Reshaping a minibinder for the flagellar rod protein FlgC

The target is FlgC, a flagellar basal-body rod protein from Gammaproteobacteria: MSMIDGINAAASGMIAQAQRLNLISSNIANANTVSSSEKESFKALVPVFKTMNSGDAQGVVVTKIIKSAAPSKAMYAPNNPLADSNGYVYGSNVDNNEMAADLISAQASYATDVKVLKILNELRDSTIKAMNN

The starting binder has 90 residues: DDDDDDDDEEEKEEEMKKLMLKLIENQQENQKLNFDFQKSIIDPIEEGDIEKLAELVEKEEKEIEEEMEEKEKENEELIKKLKKLIEEQQ

Here is the predicted structure of the unmutated complex.
């Protein structure tokens, strides 16, 4: 495995976790939104990860962003301008516990990728110095 | 069954949101510091400028890592609080 391939793999992981964090942030920001129908309600954004190869090194990429299939909460609010013909408004399907757990996981994965990248950069620096002496 | 459980639940959800937003803010600041450093070393690496690369790596250790470590310690405390809140809701 070349050091460049290892750096590219770690960098891909960092990019993927940053994208995951942005989706978590968007989900939290939209968690309390209401809509006039369940179809139009905010659905939690979920990244789909796939392995990416750089030579023999394995990285990860976000290949698509999908919407959670969980149902949104219907709330009876007949005086709300967004209420449907039955008097219901629809909240999001964002689950705060799931967001917190996902956030903890994203932070741990990013921290791991940062450590790998630092080690590879230090090895590259040491290798360049050895080649010049 | 007609208690103020709804009020307690709302306070816990608001606390969880505050903790999550602070953790996200700290993590995004660390991501920016790391991305800026990685961008700064691209040219020295491609040009084989060993002296500039060593200077940047040394600066990263002294300045950037100290700032990132402070935020990581704060995030460790935020994560402990988040885990406790998640456990209390189960």
């Amino acid at each position: 495995m070349s050091m460049i391939d290892g750096i590219n793999a770690a960098a891909s992981g960092m990019i993927a976790q940053a994208q995951r964090l942005n989706l978590i942030s968007s989900n939290i920001a939209n968690a309390n939104t209401v809509s006039s129908s369940e179809k139009e309600s905010f659905k939690a954004l979920v990244p789909v990860f796939k392995t990416m190869n750089s030579g023999d090194a394995q990285g990860v990429v976000v290949t698509k962003i999908i919407k959670s299939a969980a149902p949104s909460k219907a709330m009876y609010a007949p005086n709300n301008p967004l209420a449907d013909s039955n008097g219901y408004v629809y909240g999001s399907n964002v689950d705060n516990n799931e967001m917190a757990a996902d956030l903890i996981s994203a932070q741990a994965s990013y921290a791991t990728d940062v450590k790998v990248l630092k080690i590879l950069n230090e090895l590259r620096d040491s290798t360049i110095k050895a080649m010049n002496n | 069954d007609d208690d103020d459980d709804d009020d307690d639940e709302e306070e816990k959800e608001e606390e969880m949101k505050k903790l999550m937003l602070k953790l996200i803010e700290n993590q995004q600041e660390n991501q920016k510091l790391n991305f800026d450093f990685q961008k700064s070393i691209i040219d020295p690496i491609e040009e084989g400028d060993i002296e500039k690369l060593a200077e940047l790596v040394e600066k990263e250790e002294k300045e950037i890592e100290e700032e990132m470590e402070e935020k990581e310690k704060e995030n460790e405390e935020l994560i402990k609080k988040l885990k406790k809140l998640i456990e209390e809701q189960q």

The site is a long helical surface formed by target residues from M3 to I28 and from N96 to around M131, and the binder lays two helices along it. Every structure and outcome here is a model's prediction, not a measurement. Each variant is built on the running best and compared with it, beginning with the starting design.

Do M20F and L23K make the binder–target association less stable? Yes, it is predicted to be far less stable, and the model cannot place the binder reliably. In the starting design, M20 on the first helix nestles among target I28, M99, A100 and L103, while L23 meets target L103 and Q107. A rigid ring may crowd this largely hydrophobic patch, and a charge may be unwelcome beside it, but the two effects cannot be separated.

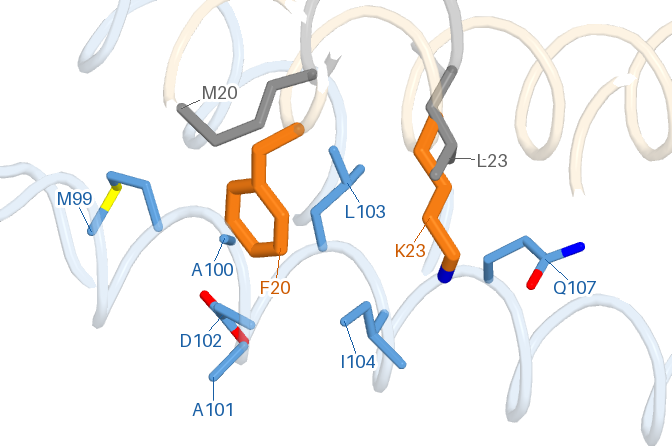
M20F and L23K overlaid on the earlier pose near target M99, A100, L103 and Q107, with old side chains gray, new ones orange and target residues blue. Only one of the repeated predictions is pictured each time, with dashes for its possible hydrogen bonds; the text follows the consensus of the predictions, so the two can differ.

Which binds more tightly, the K17L and Q89L variant or the running best? The running best, by prediction. K17 rests against target I28, and Q89, at the end of the second helix, hydrogen bonds to target N97. Both leucines only graze those partners, and binder L21 also loses target I28. Leucine cannot make glutamine's side-chain hydrogen bond, which may be part of the cost.

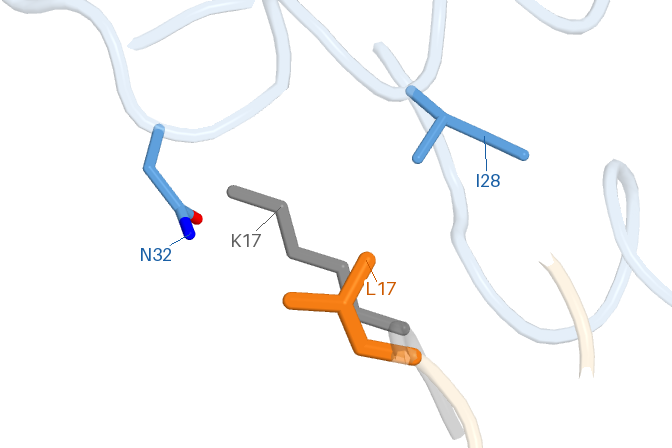
K17L beside target I28 and N32.

Does the binder attach better after M20V and L23Y? No, it is predicted to attach far less well, with no dependable placement. Valine is shorter than methionine and may underfill the patch around target M99 and L103, while tyrosine may be too bulky beside target Q107. Either change could be responsible.

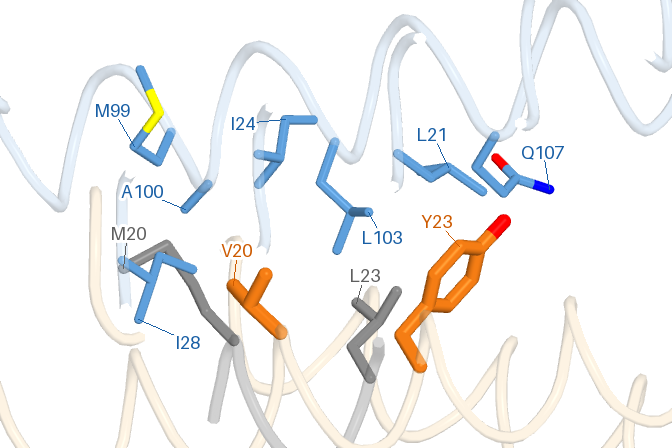
M20V and L23Y near target I28, M99, L103 and Q107.

Does I45L destabilize the complex? Yes, the modelled association is less stable. I45, late in the first helix, only brushes target R124, whereas leucine settles against target I4. Contacts appear with target M14, I24 and Y110, but binder M16 and Q89 both let go of target N97. These mixed changes do not clearly explain the decline, though they show that a new hydrophobic contact is no guarantee of progress.

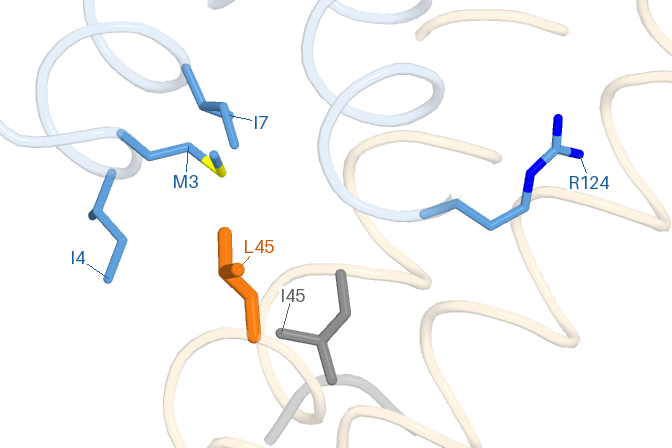
I45L among target M3, I4, I7 and R124.

Compare I50M with the running best: which binds more tightly? Neither; the predictions look equivalent. Early in the second helix, I50 touches target I128, K129 and N132. Methionine keeps only I128, while binder E58 gains a salt bridge to target K129. The position seems to tolerate a more flexible hydrophobic side chain.

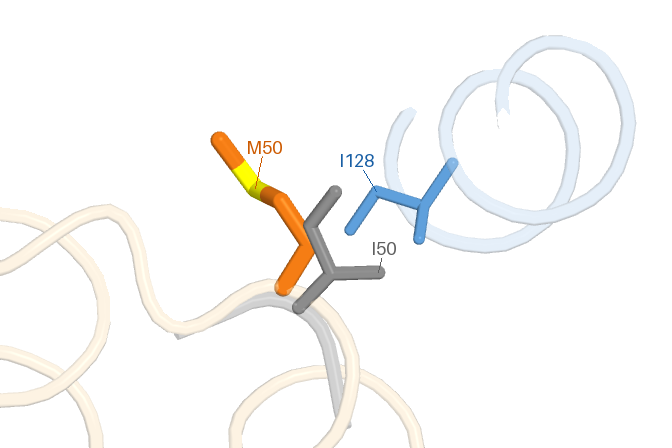
I50M beside target I128, with the old binder overlaid on the new pose.

Is attachment any better with Q38N and I50F? No, it is predicted to be about as before, although the binder shifts. Q38, on the first helix, touches target L117 and hydrogen bonds to target N121; the shorter asparagine meets target V116 instead. F50 finds no lasting partner, and binder E65 loses its salt bridge to target K118. New contacts with target M14, Q17 and I24 may compensate.

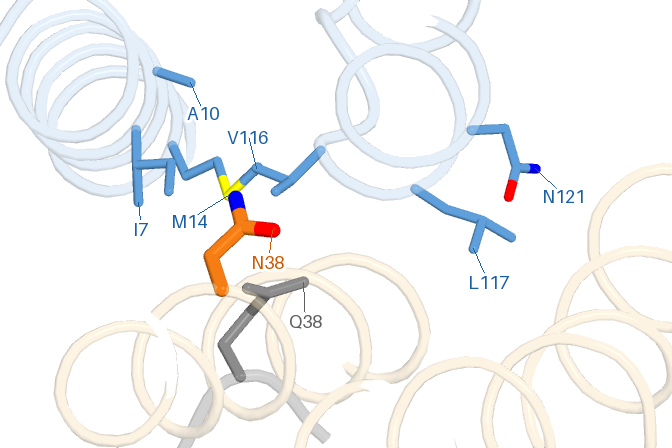
Q38N near target M14, V116, L117 and N121.

Does N34V make the association less stable? No, predicted stability is about the same. N34, midway along the first helix, lies just within reach of target M14, Y110 and V114. Valine makes a firmer contact with M14, a natural partner for a nonpolar side chain. Elsewhere, binder N75 gains a hydrogen bond to target Q107 and binder Q31 loses target A18, so gains and losses may cancel.

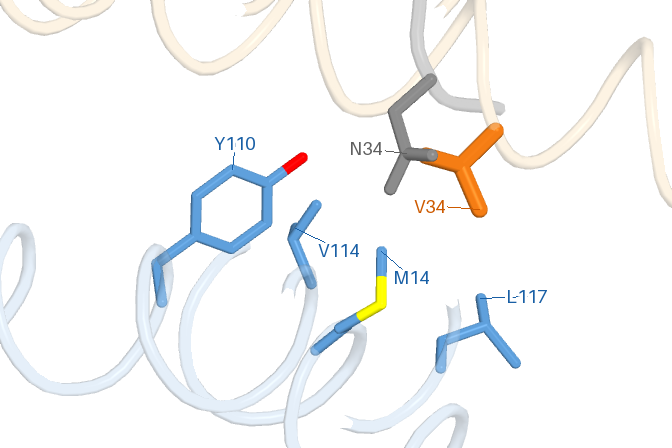
N34V near target M14, Y110, V114 and L117.

Which holds the target more tightly, Q31I or the running best? The Q31I variant is predicted to, and it becomes the running best. Glutamine at this first-helix position lies against target A18 and Y110. Isoleucine keeps both and adds target M14 and Q17. The binder shifts, bringing its N34 against target M14 and its F35 against target A11. Because this mutation comes alone, it earns the credit. The likely reason is that a branched hydrocarbon suits these mostly nonpolar surroundings better than an amide, which is costly to strip of water.

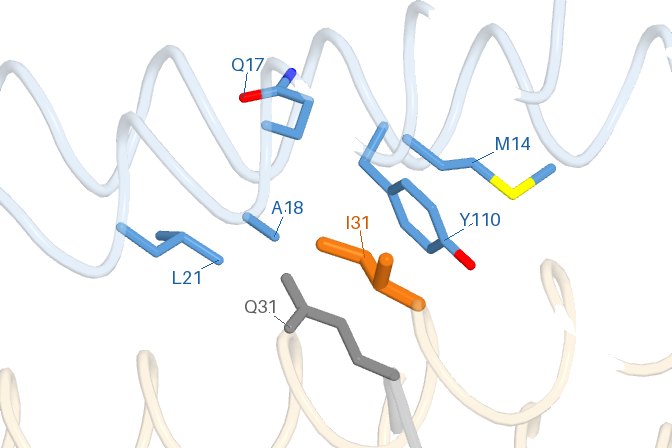
Q31I among target M14, Q17, A18, L21 and Y110.

Do M20R and I42F help the binder attach? No, predicted attachment is far poorer, and the binder's position becomes uncertain. Arginine would bring a charge into the patch of target I28, M99, A100 and L103, and phenylalanine adds bulk where binder I42 meets target I7. Phenylalanine, valine and arginine at position 20 have all fared badly, suggesting that methionine's flexible, nonpolar chain fits especially well, but each came with another mutation.

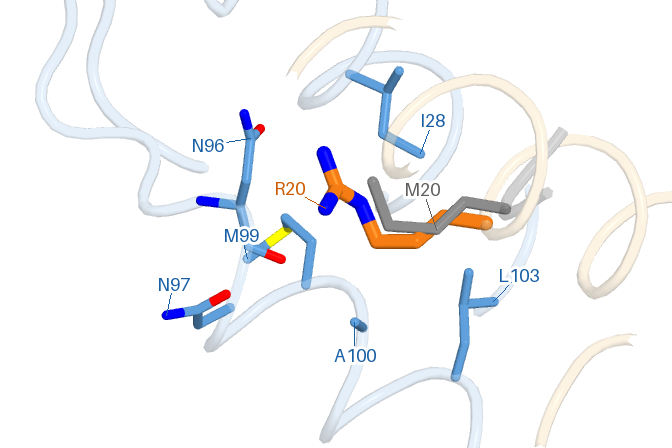
M20R overlaid on the earlier pose near target I28, M99, A100 and L103.

Is the association less stable with M16Y, Q38F and L82F? Yes, far less by prediction, and no trustworthy arrangement emerges. In the running best, M16 touches target N96 and N97, Q38 touches target M14, and L82 on the second helix touches target A100. Aromatic rings at these spots may hold the helices apart, though no single ring can be blamed.

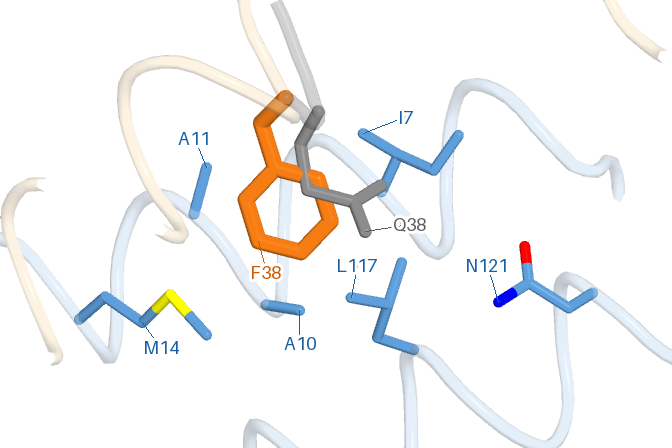
Q38F near target I7, A11, M14, L117 and N121.

Between the running best and a variant with M16N, Q27I and E60Q, which binds more tightly? The running best, by a large predicted margin. The short, polar N16 gives up methionine's contacts with target N96 and N97. I27 keeps glutamine's partners, target L21 and Q107, and also meets target Y110, while position 60 stays clear of the target either way. Binder F35 loses target M14, and I42 loses target I7. These losses are plausible causes, but cannot be assigned to one mutation.

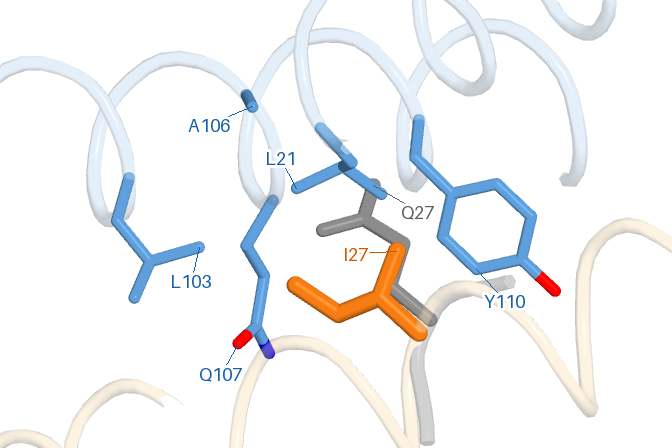
Q27I near target L21, L103, Q107 and Y110.

Does the binder attach better with I31Y, L82F and Q89D? No, it is expected to attach far less well, and the model cannot settle on a placement. Tyrosine may overfill the space I31 occupies among target M14, Q17, A18 and Y110. Phenylalanine again adds bulk opposite target A100, and aspartate shortens and charges the side chain that hydrogen bonds to target N97. Any of these could contribute.

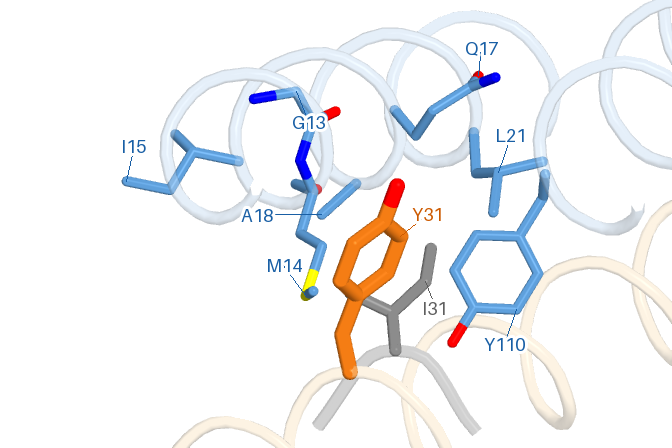
I31Y overlaid on the earlier pose near target M14, Q17, A18 and Y110.

Do A54L and I86L make the association less stable? No, it is predicted to become more stable, and both second-helix mutations are carried forward. A54 scarcely reaches target I128, whereas leucine extends to target I128, K129 and N132. L86 keeps isoleucine's partners, target N97 and A100. Binder Q28 also gains a hydrogen bond to the backbone of target A18. Filling the gap at position 54 is an appealing explanation, but neither mutation is tested alone.

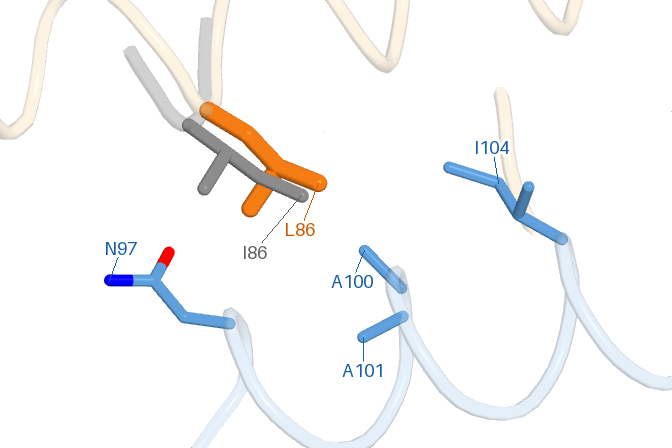
I86L near target N97, A100, A101 and I104.

Compare the Q27L, F35Y and I50M variant with the running best: which binds more tightly? The variant does in the model, and all three mutations stay. L27 keeps contact with target L21 and Q107, giving up target Y110 and glutamine's hydrogen bond to Q107. Y35 covers target A11, M14 and I15, just as phenylalanine did. M50 keeps target M131 but drops N132, and binder L53 and V57 come against target R124.

Leucine may suit its neighbor, target L21, although isoleucine at position 27 was part of a much poorer variant. I50M alone made little difference on an earlier design. The contacts do not reveal which mutation drives the gain.

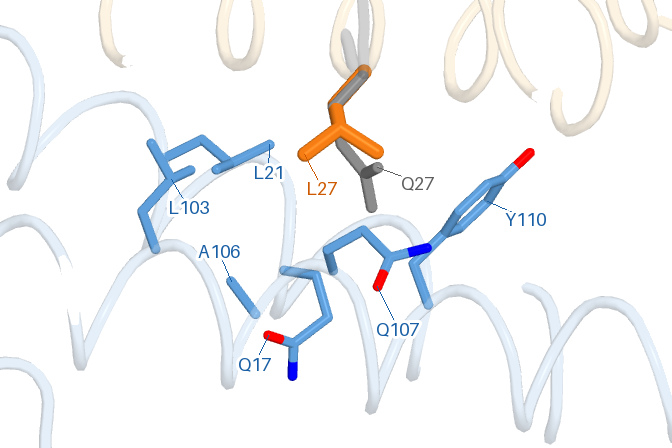
Q27L near target L21, L103, Q107 and Y110.

Do V57L and E65D improve attachment? No, the binder is predicted to attach less well. On the second helix, V57 rests against target R124, while leucine meets target N121 instead. D65 only skims target K118, where glutamate had no regular contact. Binder E61 loses its hydrogen bond to target N121 and its salt bridge to target R124, and binder E58 comes close to the similarly charged target D125. The larger leucine may disturb this polar cluster, though E65D could also contribute.

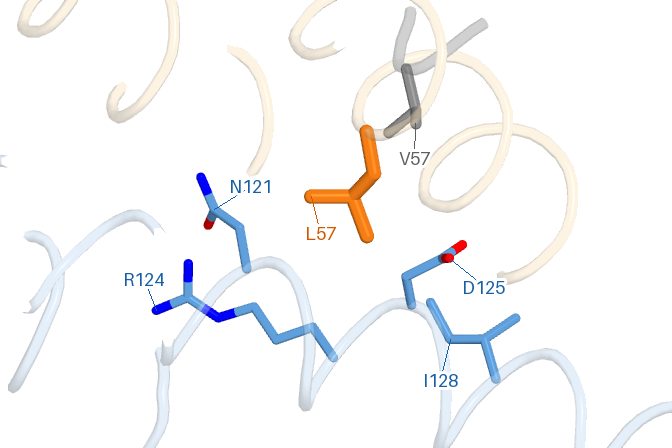
V57L among target N121, R124, D125 and I128.

Do N34D, M68D and E77K destabilize the association? Yes, predicted stability falls sharply. D34 keeps asparagine's contact with target M14 and its hydrogen bond to target Y110, but puts a charge in nonpolar surroundings. On the second helix, D68 loses methionine's faint contact with target Y110, and position 77 remains uninvolved. Binder Y35 loses target M14, and E61 again loses its polar links. The cost of shielding charge from water may matter, but the cause is not isolated.

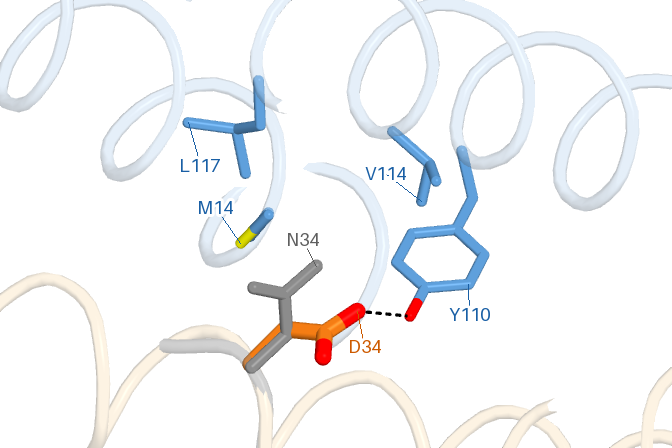
N34D near target M14, Y110, V114 and L117.

Which binds more tightly, the N30Q and E76Q variant or the running best? Neither; they are computed to be about equal, so the running best stays. The longer Q30 on the first helix firms up a marginal contact with target Y110, and Q76 on the second just reaches target Q107. Binder L82 loses target A100, and E61 loses its links to target N121 and R124. Losing those links therefore does not always bring a predicted penalty.

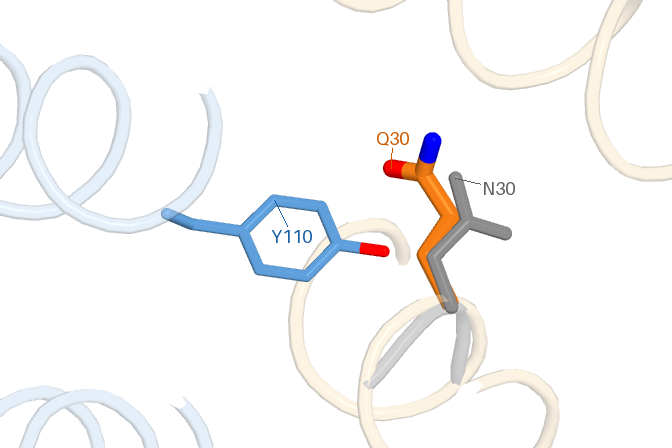
N30Q beside target Y110.

The best design overall carries Q27L, Q31I, F35Y, I50M, A54L and I86L. It is predicted to bind far better than the start, with a confidently modelled interface: DDDDDDDDEEEKEEEMKKLMLKLIENLQENIKLNYDFQKSIIDPIEEGDMEKLLELVEKEEKEIEEEMEEKEKENEELIKKLKKLLEEQQ

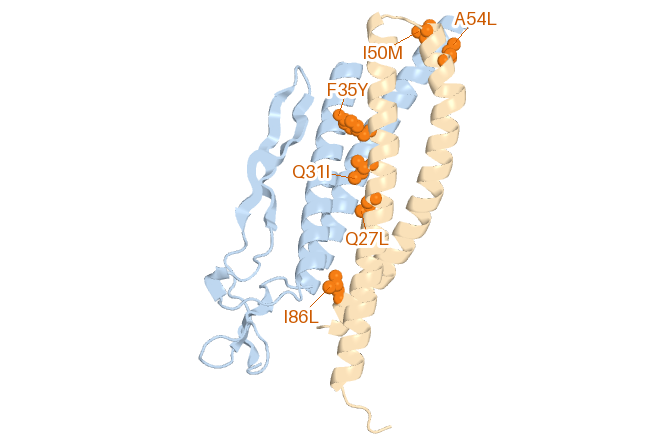
The final complex, with the target pale blue, the binder pale orange and side chains that differ from the start shown as orange spheres.

The predictions favor a long, mostly hydrophobic interface built from medium-sized side chains. On the binder's first helix, that means flexible M20 against target I28, M99, A100 and L103, flanked by M16, L23, I24 and L27. The clearest single preference is for isoleucine over glutamine at position 31, against target M14, A18 and Y110. Farther along, an aromatic ring at position 35 covers target A11, M14 and I15, and binder I41, I42 and I45 meet target M3, I4 and I7.

On the second helix, the favored design sets L53 and L54 against target I128, V57 against target R124, and L82 and L86 against target A100. Position 50 is more forgiving. Polar residues sit where they have partners: binder Q28 with target N22 and the A18 backbone, N34 with target Y110, and E61 with target N121 and R124, although that last pairing appears dispensable.

The predictions disfavor variants that put charge at binder positions 20, 23 or 34, add rings at 16, 20, 23, 31, 38, 42 or 82, or shorten M16 or M20. Those warnings all come from combined mutations, so they apply most firmly to the combinations tried.